# Side-chain replacements in a minibinder against peptidylprolyl isomerase

The target was peptidylprolyl isomerase, with the sequence: MSEVIEGNVKIDRLSPGDGANFPKVGDLVTIHYTGTLENGQKFDSSLDRGSPFQCTIGVGHVIKGWDAAIPKLSVGEKARITIPGAYAYGERGFPGLIPPMATLIFDVELLKIN

The starting minibinder had the sequence: QKMNLKKALKNPKLFEKWFDKYYEKAEKQGPLLVPSYEDERKFYQALVFVILKYPNASRKEIAKKVLKVLKEEEKQ

The two are predicted to dock like this:
Amino acid sequence: MSEVIEGNVKIDRLSPGDGANFPKVGDLVTIHYTGTLENGQKFDSSLDRGSPFQCTIGVGHVIKGWDAAIPKLSVGEKARITIPGAYAYGERGFPGLIPPMATLIFDVELLKIN
Amino acid sequence: QKMNLKKALKNPKLFEKWFDKYYEKAEKQGPLLVPSYEDERKFYQALVFVILKYPNASRKEIAKKVLKVLKEEEKQ
């Protein structure tokens, strides 16, 4: 069941989490992810780097679509997050990697909070 | 201290300071981090791009390539 949230970000829940522990603004989250363009081309994956990604969520340290969507997941959850360009890398894109206004698709797993 | 990209591109010691600040983050964290200040974001993204494009390059080679990429971007 798809859920559409702020910025037309879409969450497709793939595997449930604990349903109880959700990130709050300012929490340190630990996440494995694989990011692809709409055409299926992978542009990045924490799995390829051999370690999970960590960030402080909800404070503008990552793309807006993550700040909107990650707090909606509980620990252990796997989800597919579709992020329109305005909530991803915007008009600039990421030169050489992500085209301007590209929609991005992330398969994420929320491993840990704090 | 906020980065001044134009000054960093003209001053090797300042460039090296910002390169050293972001190199490990770029290598470990990749493209998802988005520094809020525009000059830092441009610097960080160029660094991530060069690391990804040249996976076998030495740290010194990466620094030279990042400087070249950023100088070209600032001309436009």

All structures and outcomes below were computed rather than measured by experiment.

Variant 1. Once Pro31Ser + Leu52Lys was introduced, the binder was predicted to bind far more weakly than the starting design, which served as the baseline. The binder's loop residue Pro31 had rested against target Asp44, Phe94 and Leu97, with a backbone hydrogen bond to target Tyr89, while Leu52 in binder helix 3 had touched target Leu97. The variant could not be placed reliably on the target, and this result alone could not separate the two replacements.

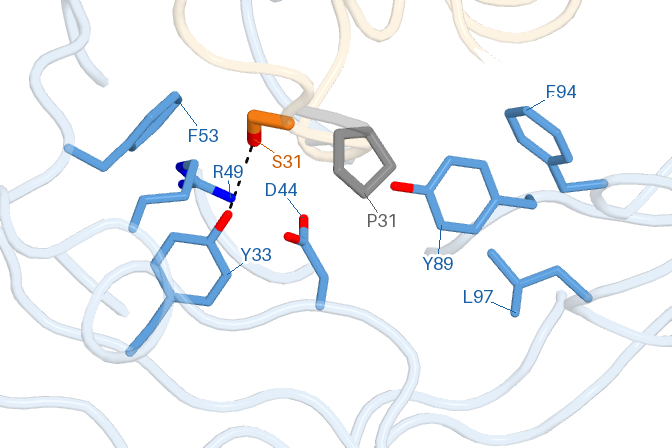
Pro31Ser near target Asp44, Tyr89, Phe94 and Leu97, with the old side chain in gray, the new one in orange and target residues in blue. These views use one predicted model apiece and draw its polar contacts as dashes; the text counts only contacts that most of the models share.

Variant 2. The binder with Gly30Ser was a much weaker predicted hit than the baseline. This loop glycine had only grazed target Arg49, whereas serine also brushed target Tyr33, Asp44 and Phe53. Binder Leu32 gained a backbone hydrogen bond to target Tyr89, but binder Gln29 lost its hydrogen bonds to target Arg49 and Gln54, and binder Leu52 left target Leu97. The loop probably needed the small size or backbone freedom of glycine to seat its neighbors.

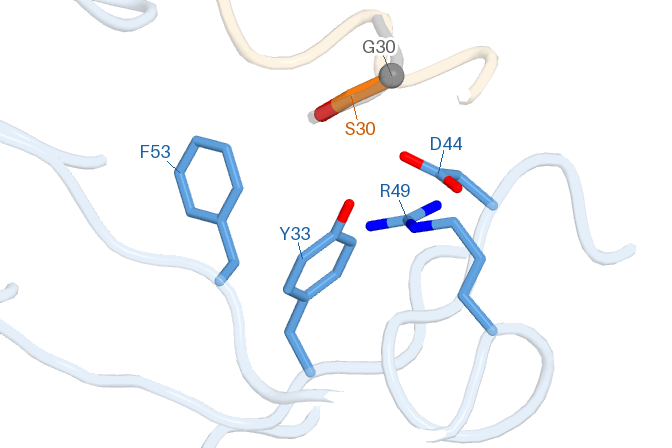
Gly30Ser beside target Tyr33, Asp44, Arg49 and Phe53.

Variant 3. For Gln45Val, binding was expected to fall sharply. Gln45, in binder helix 3, had formed a hydrogen bond to target Arg92 and lain against target Phe94. Valine has no polar group to make that bond, and its branching close to the backbone suits helices poorly. Either property could have mattered, but no dependable bound structure emerged to distinguish them.

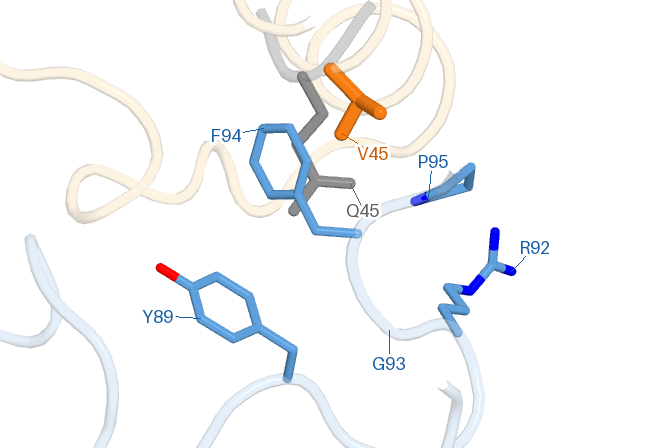
Gln45Val with target Tyr89, Arg92 and Phe94.

Variant 4. Once Gln45Tyr was introduced, the design became a weaker binder in the prediction. Tyrosine kept the contact with target Phe94 and reached target Tyr89, but gave up the hydrogen bond to target Arg92. That arginine exchanged its salt bridge with binder Glu73 for one with binder Glu38 and came near the positive charge of binder Arg41. Extra aromatic contact apparently did not compensate for the disturbed polar network.

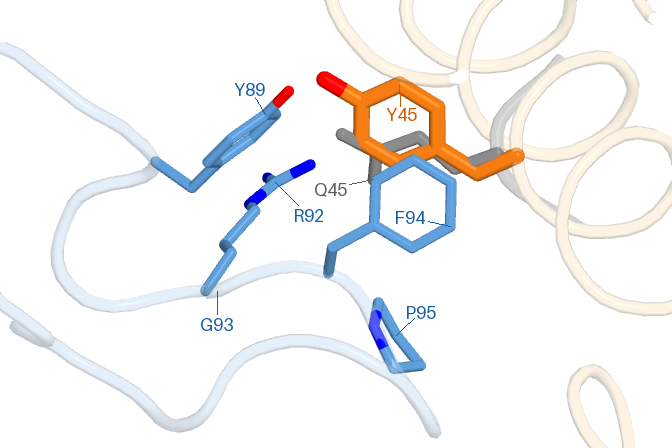
Gln45Tyr alongside target Tyr89, Arg92 and Phe94.

Variant 5. The binder with Gln29Glu + Gly30Asn was computed to be a far weaker hit than the baseline. Gln29, in binder helix 2, had touched target Phe53, bonded through its own backbone to target Arg49, and bonded to the backbone of target Gln54. The variant's placement was too uncertain to assign new contacts. Losing the loop glycine was a plausible cause, given variant 2, although the added negative charge could also have contributed.

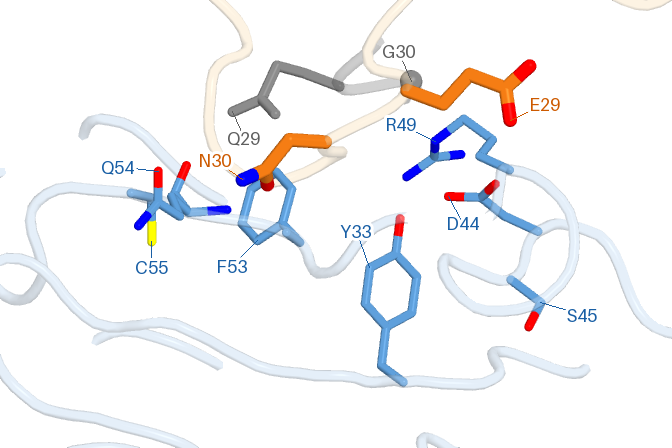
Gln29Glu + Gly30Asn laid onto the earlier design's pose, with target Arg49, Phe53 and Gln54.

Variant 6. For Gln45Ala, the model expected binding to fall. Alanine still touched target Phe94 but could not make the hydrogen bond to target Arg92. As with tyrosine, that arginine lost its salt bridge to binder Glu73 and lay close to binder Arg41. Since a small and a large side chain shared these changes, the missing polar interaction seemed a better explanation than size.

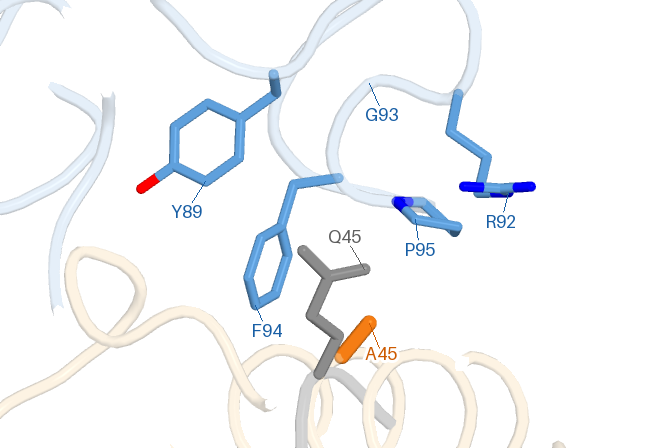
Gln45Ala near target Arg92, Gly93 and Phe94.

Variant 7. Once Gln29Arg was introduced, predicted binding became much weaker. The new arginine in helix 2 retained the backbone hydrogen bond to target Arg49 and the contact with target Phe53, but not the bond to the backbone of target Gln54. That loss may have been only part of the cost, since a long, positive side chain could be poorly suited to a site beside a target arginine.

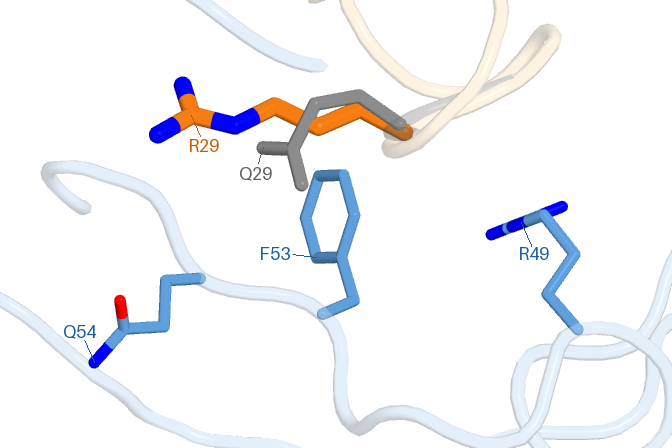
Gln29Arg beside target Arg49, Phe53 and Gln54.

Variant 8. The binder with Lys28Glu + Val48Ile was a far weaker modelled hit than the baseline. Lys28, in binder helix 2, had bonded to target Arg49 through its backbone, and Val48, in binder helix 3, had leaned on target Phe94. One replacement reversed a charge and the other enlarged a packed side chain. With no trustworthy arrangement of the complex, the contacts could not explain the loss.

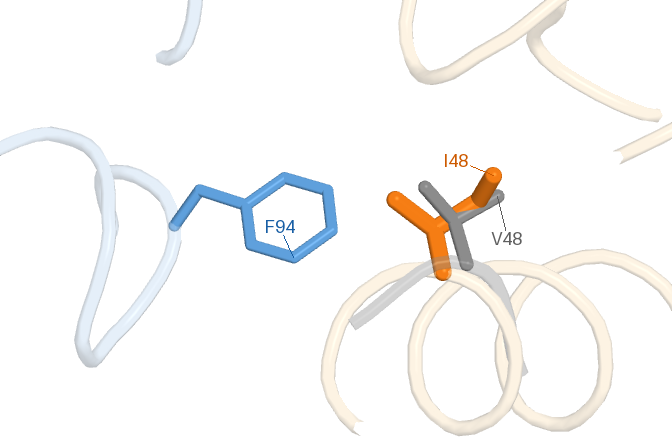
Val48Ile next to target Phe94.

Variant 9. For Leu52Lys, binding was expected to rise, and this variant became the baseline. Leucine at this helix 3 position had touched only target Leu97. Lysine preserved that contact, packed against target Asp44 and formed a salt bridge with it, and donated a hydrogen bond to the backbone of target Phe43. Binder Gln45 also gained a bond to the backbone of target Gly93. A hydrocarbon stem with a charged tip apparently suited this mixed surface, despite the nearby positive charge of target Arg49. The result also implicated Pro31Ser in the loss seen in variant 1.

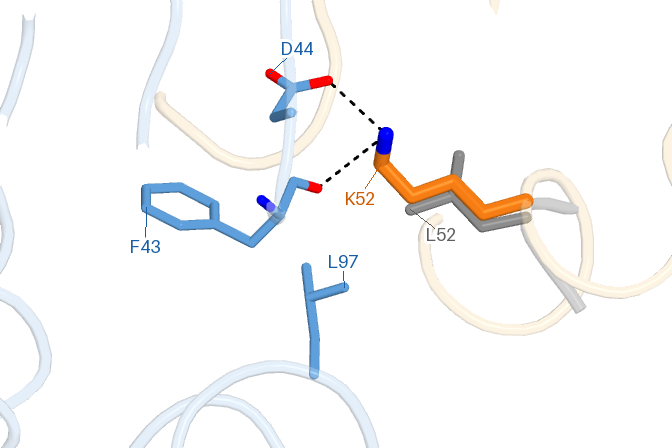
Leu52Lys with target Phe43, Asp44 and Leu97.

Variant 10. Once Gln45Met + Lys52Phe was introduced, the binder was predicted to be far weaker than the new baseline. Both helix 3 side chains still packed, methionine against target Tyr89 and Phe94, and phenylalanine against target Asp44 and Leu97. However, their hydrogen bonds to target Arg92, Gly93 and Phe43 disappeared, along with the salt bridge to target Asp44. Binder Gln29 also lost its bond to target Arg49, and binder Lys42 left target Arg92. Hydrophobic contact seemed a poor substitute for polar bonds, although the share of each replacement was unknown.

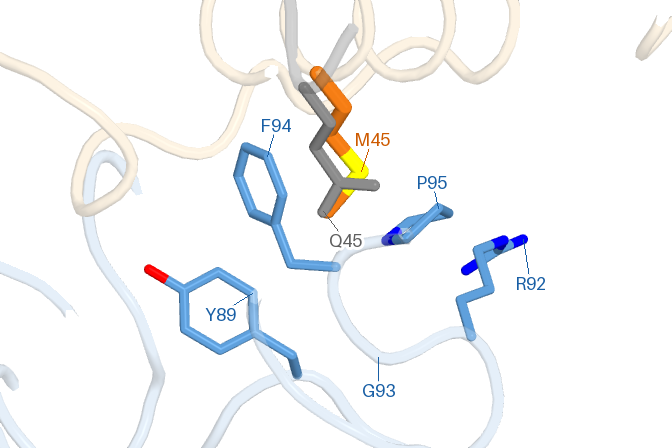
Gln45Met near target Tyr89, Arg92 and Phe94.

Variant 11. The binder with Pro31Ile + Glu73Val was a much weaker predicted hit than the baseline. In the loop, isoleucine left target Leu97 but reached target Phe43 and Ile98 and added a backbone hydrogen bond to target Asp44. In helix 4, valine abolished the salt bridge to target Arg92, and binder Gln45 lost its bonds to target Arg92 and Gly93. The new loop contacts were perhaps outweighed by the loss of proline's rigidity, the weakened polar network, or both.

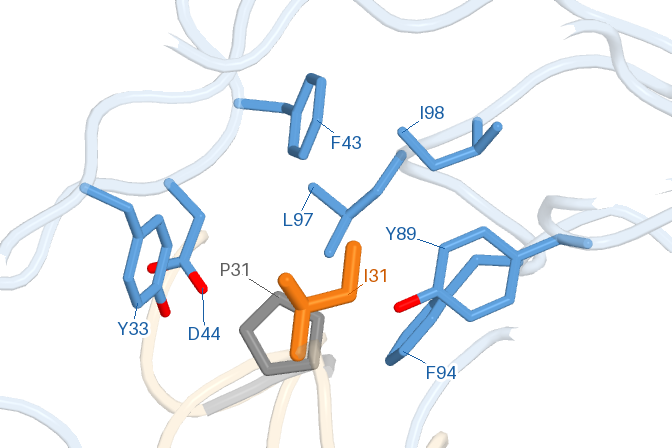
Pro31Ile among target Phe43, Asp44, Tyr89, Phe94 and Ile98.

Variant 12. For Gln45Glu, the model expected binding to fall. Glutamate formed a salt bridge with target Arg92 and stayed against target Phe94, but the hydrogen bond to the backbone of target Gly93 was lost. Target Arg92 also parted from binder Glu73 and Lys42. The new salt bridge thus appeared to displace an existing one, while the binder gave up glutamine's ability to donate a hydrogen bond.

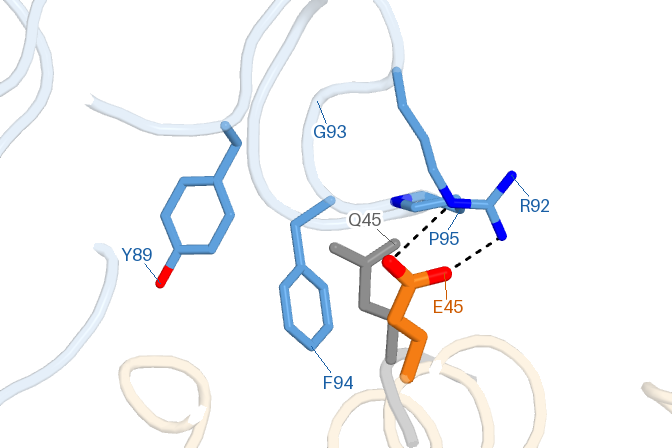
Gln45Glu beside target Arg92, Gly93 and Phe94.

Variant 13. Once Gly30Gln + Phe49Trp was introduced, computed binding became far weaker. Binder Phe49, in helix 3, had lain over target Gly96, and binder Gly30 had made only glancing contact with target Arg49. Both replacements added bulk, and no convincing binding mode was found. The result agreed with a need for glycine in the loop but left the effect of tryptophan unresolved.

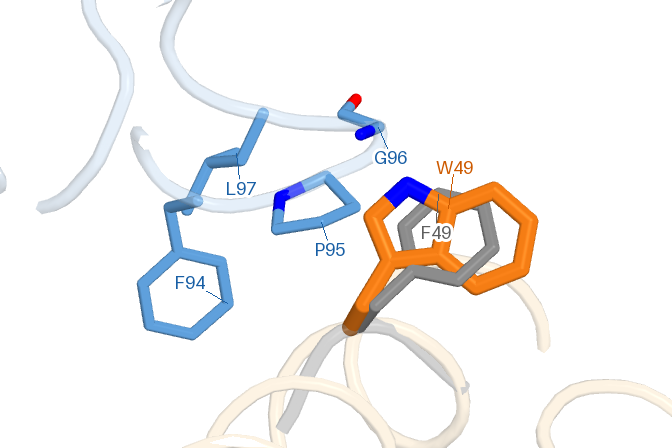
Phe49Trp laid onto the earlier design's pose, with target Phe94, Pro95, Gly96 and Leu97.

Variant 14. The binder with Phe49Arg was modelled as a weaker hit than the baseline. The new arginine kept the contact with target Gly96, touched target Pro95 and bonded to its backbone. Elsewhere, binder Gln45 lost its bond to target Gly93, binder Lys52 no longer packed against target Asp44, and binder Glu73 lost its salt bridge to target Arg92. The local gain seemed to come at the expense of the wider fit around helix 3.

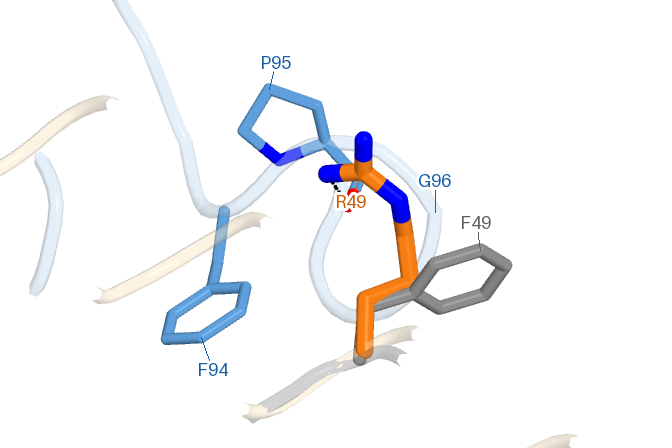
Phe49Arg alongside target Phe94, Pro95 and Gly96.

Variant 15. For Leu33His, binding was expected to hold at about the same level, and the replacement was not carried forward. This binder loop position exchanged hydrophobic contact with target Phe53 for a hydrogen bond to the backbone of target His61, while binder Gln29 lost its backbone bond to target Arg49. Gains and losses appeared roughly to cancel.

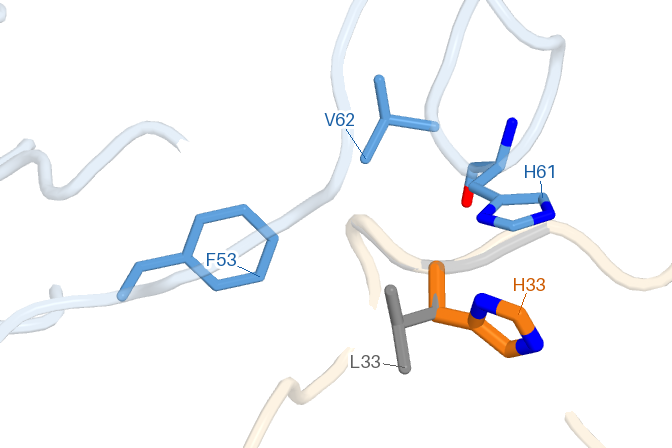
Leu33His near target Phe53, His61 and Val62.

Variant 16. Once Gln29Asn + Gln45Glu was introduced, the design became a tighter predicted binder than the baseline, and both replacements were kept. Binder Asn29 touched target Phe53 without either of glutamine's hydrogen bonds, while binder Glu45 formed a salt bridge with target Arg92 and lay against target Phe94 and Pro95. In the binder loop, Pro31, Leu33 and Val34 gained contacts with target Phe43, His61 and Phe94, respectively. Binder Leu32 left target Ile63, and binder Val34 lost its contact with target Val62 and its backbone bond to target His61. Because Gln45Glu alone had been unfavorable, Gln29Asn made the difference in this background, perhaps because its shorter side chain let the loop settle differently. Its effect without Glu45 was not tested.

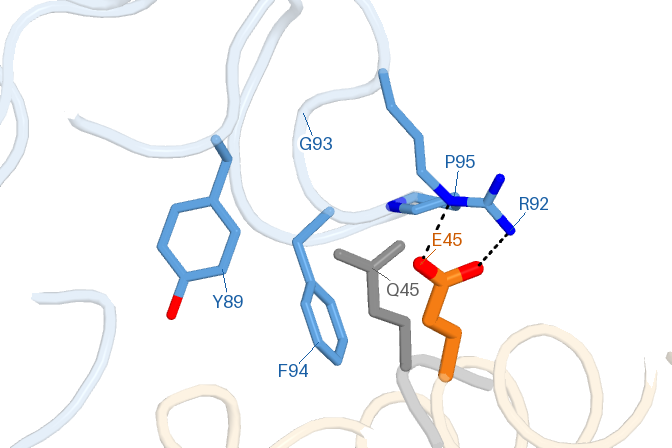
Gln45Glu with target Arg92, Phe94 and Pro95.

The best design overall carried Gln29Asn + Gln45Glu + Leu52Lys and was predicted to bind far better than the starting design, with a confidently modelled interface. Its sequence was: QKMNLKKALKNPKLFEKWFDKYYEKAEKNGPLLVPSYEDERKFYEALVFVIKKYPNASRKEIAKKVLKVLKEEEKQ

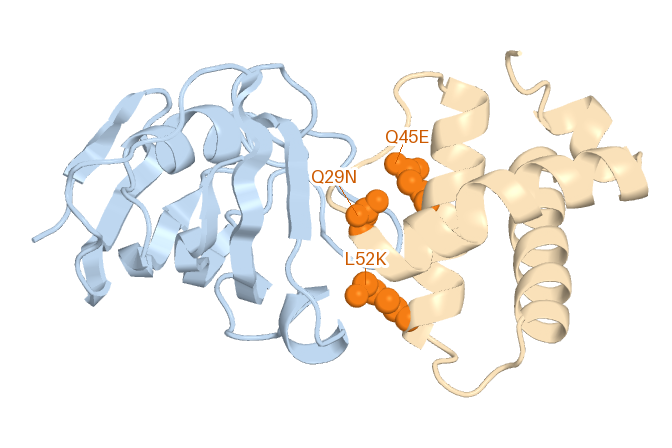
The whole final complex, with the target in pale blue, the binder in pale orange and the side chains changed by Gln29Asn + Gln45Glu + Leu52Lys as orange spheres.

Taken together, the predictions favored an interface carried by the binder's loop and helix 3. In the loop, they favored glycine at position 30 and proline at 31, the latter against target Phe43, Asp44, Phe94 and Leu97. Binder Leu32, which was never replaced, supplied a hydrophobic side chain to the aromatic pocket of target Tyr33, Phe53, Trp66 and Phe106, while binder position 33 tolerated either leucine or histidine. Just before the loop, position 29 did best with a neutral amide.

Along binder helix 3, the predictions favored lysine at 52 to pair with target Asp44, with Val48 and Phe49 retained against target Phe94 and Gly96. Binder position 45 called for a polar partner for target Arg92: glutamine when position 29 was glutamine or, better, glutamate together with Asn29. The predictions argued against adding a side chain at binder position 30, replacing Pro31, placing arginine at 29 or 49, or putting a nonpolar or aromatic residue at 45.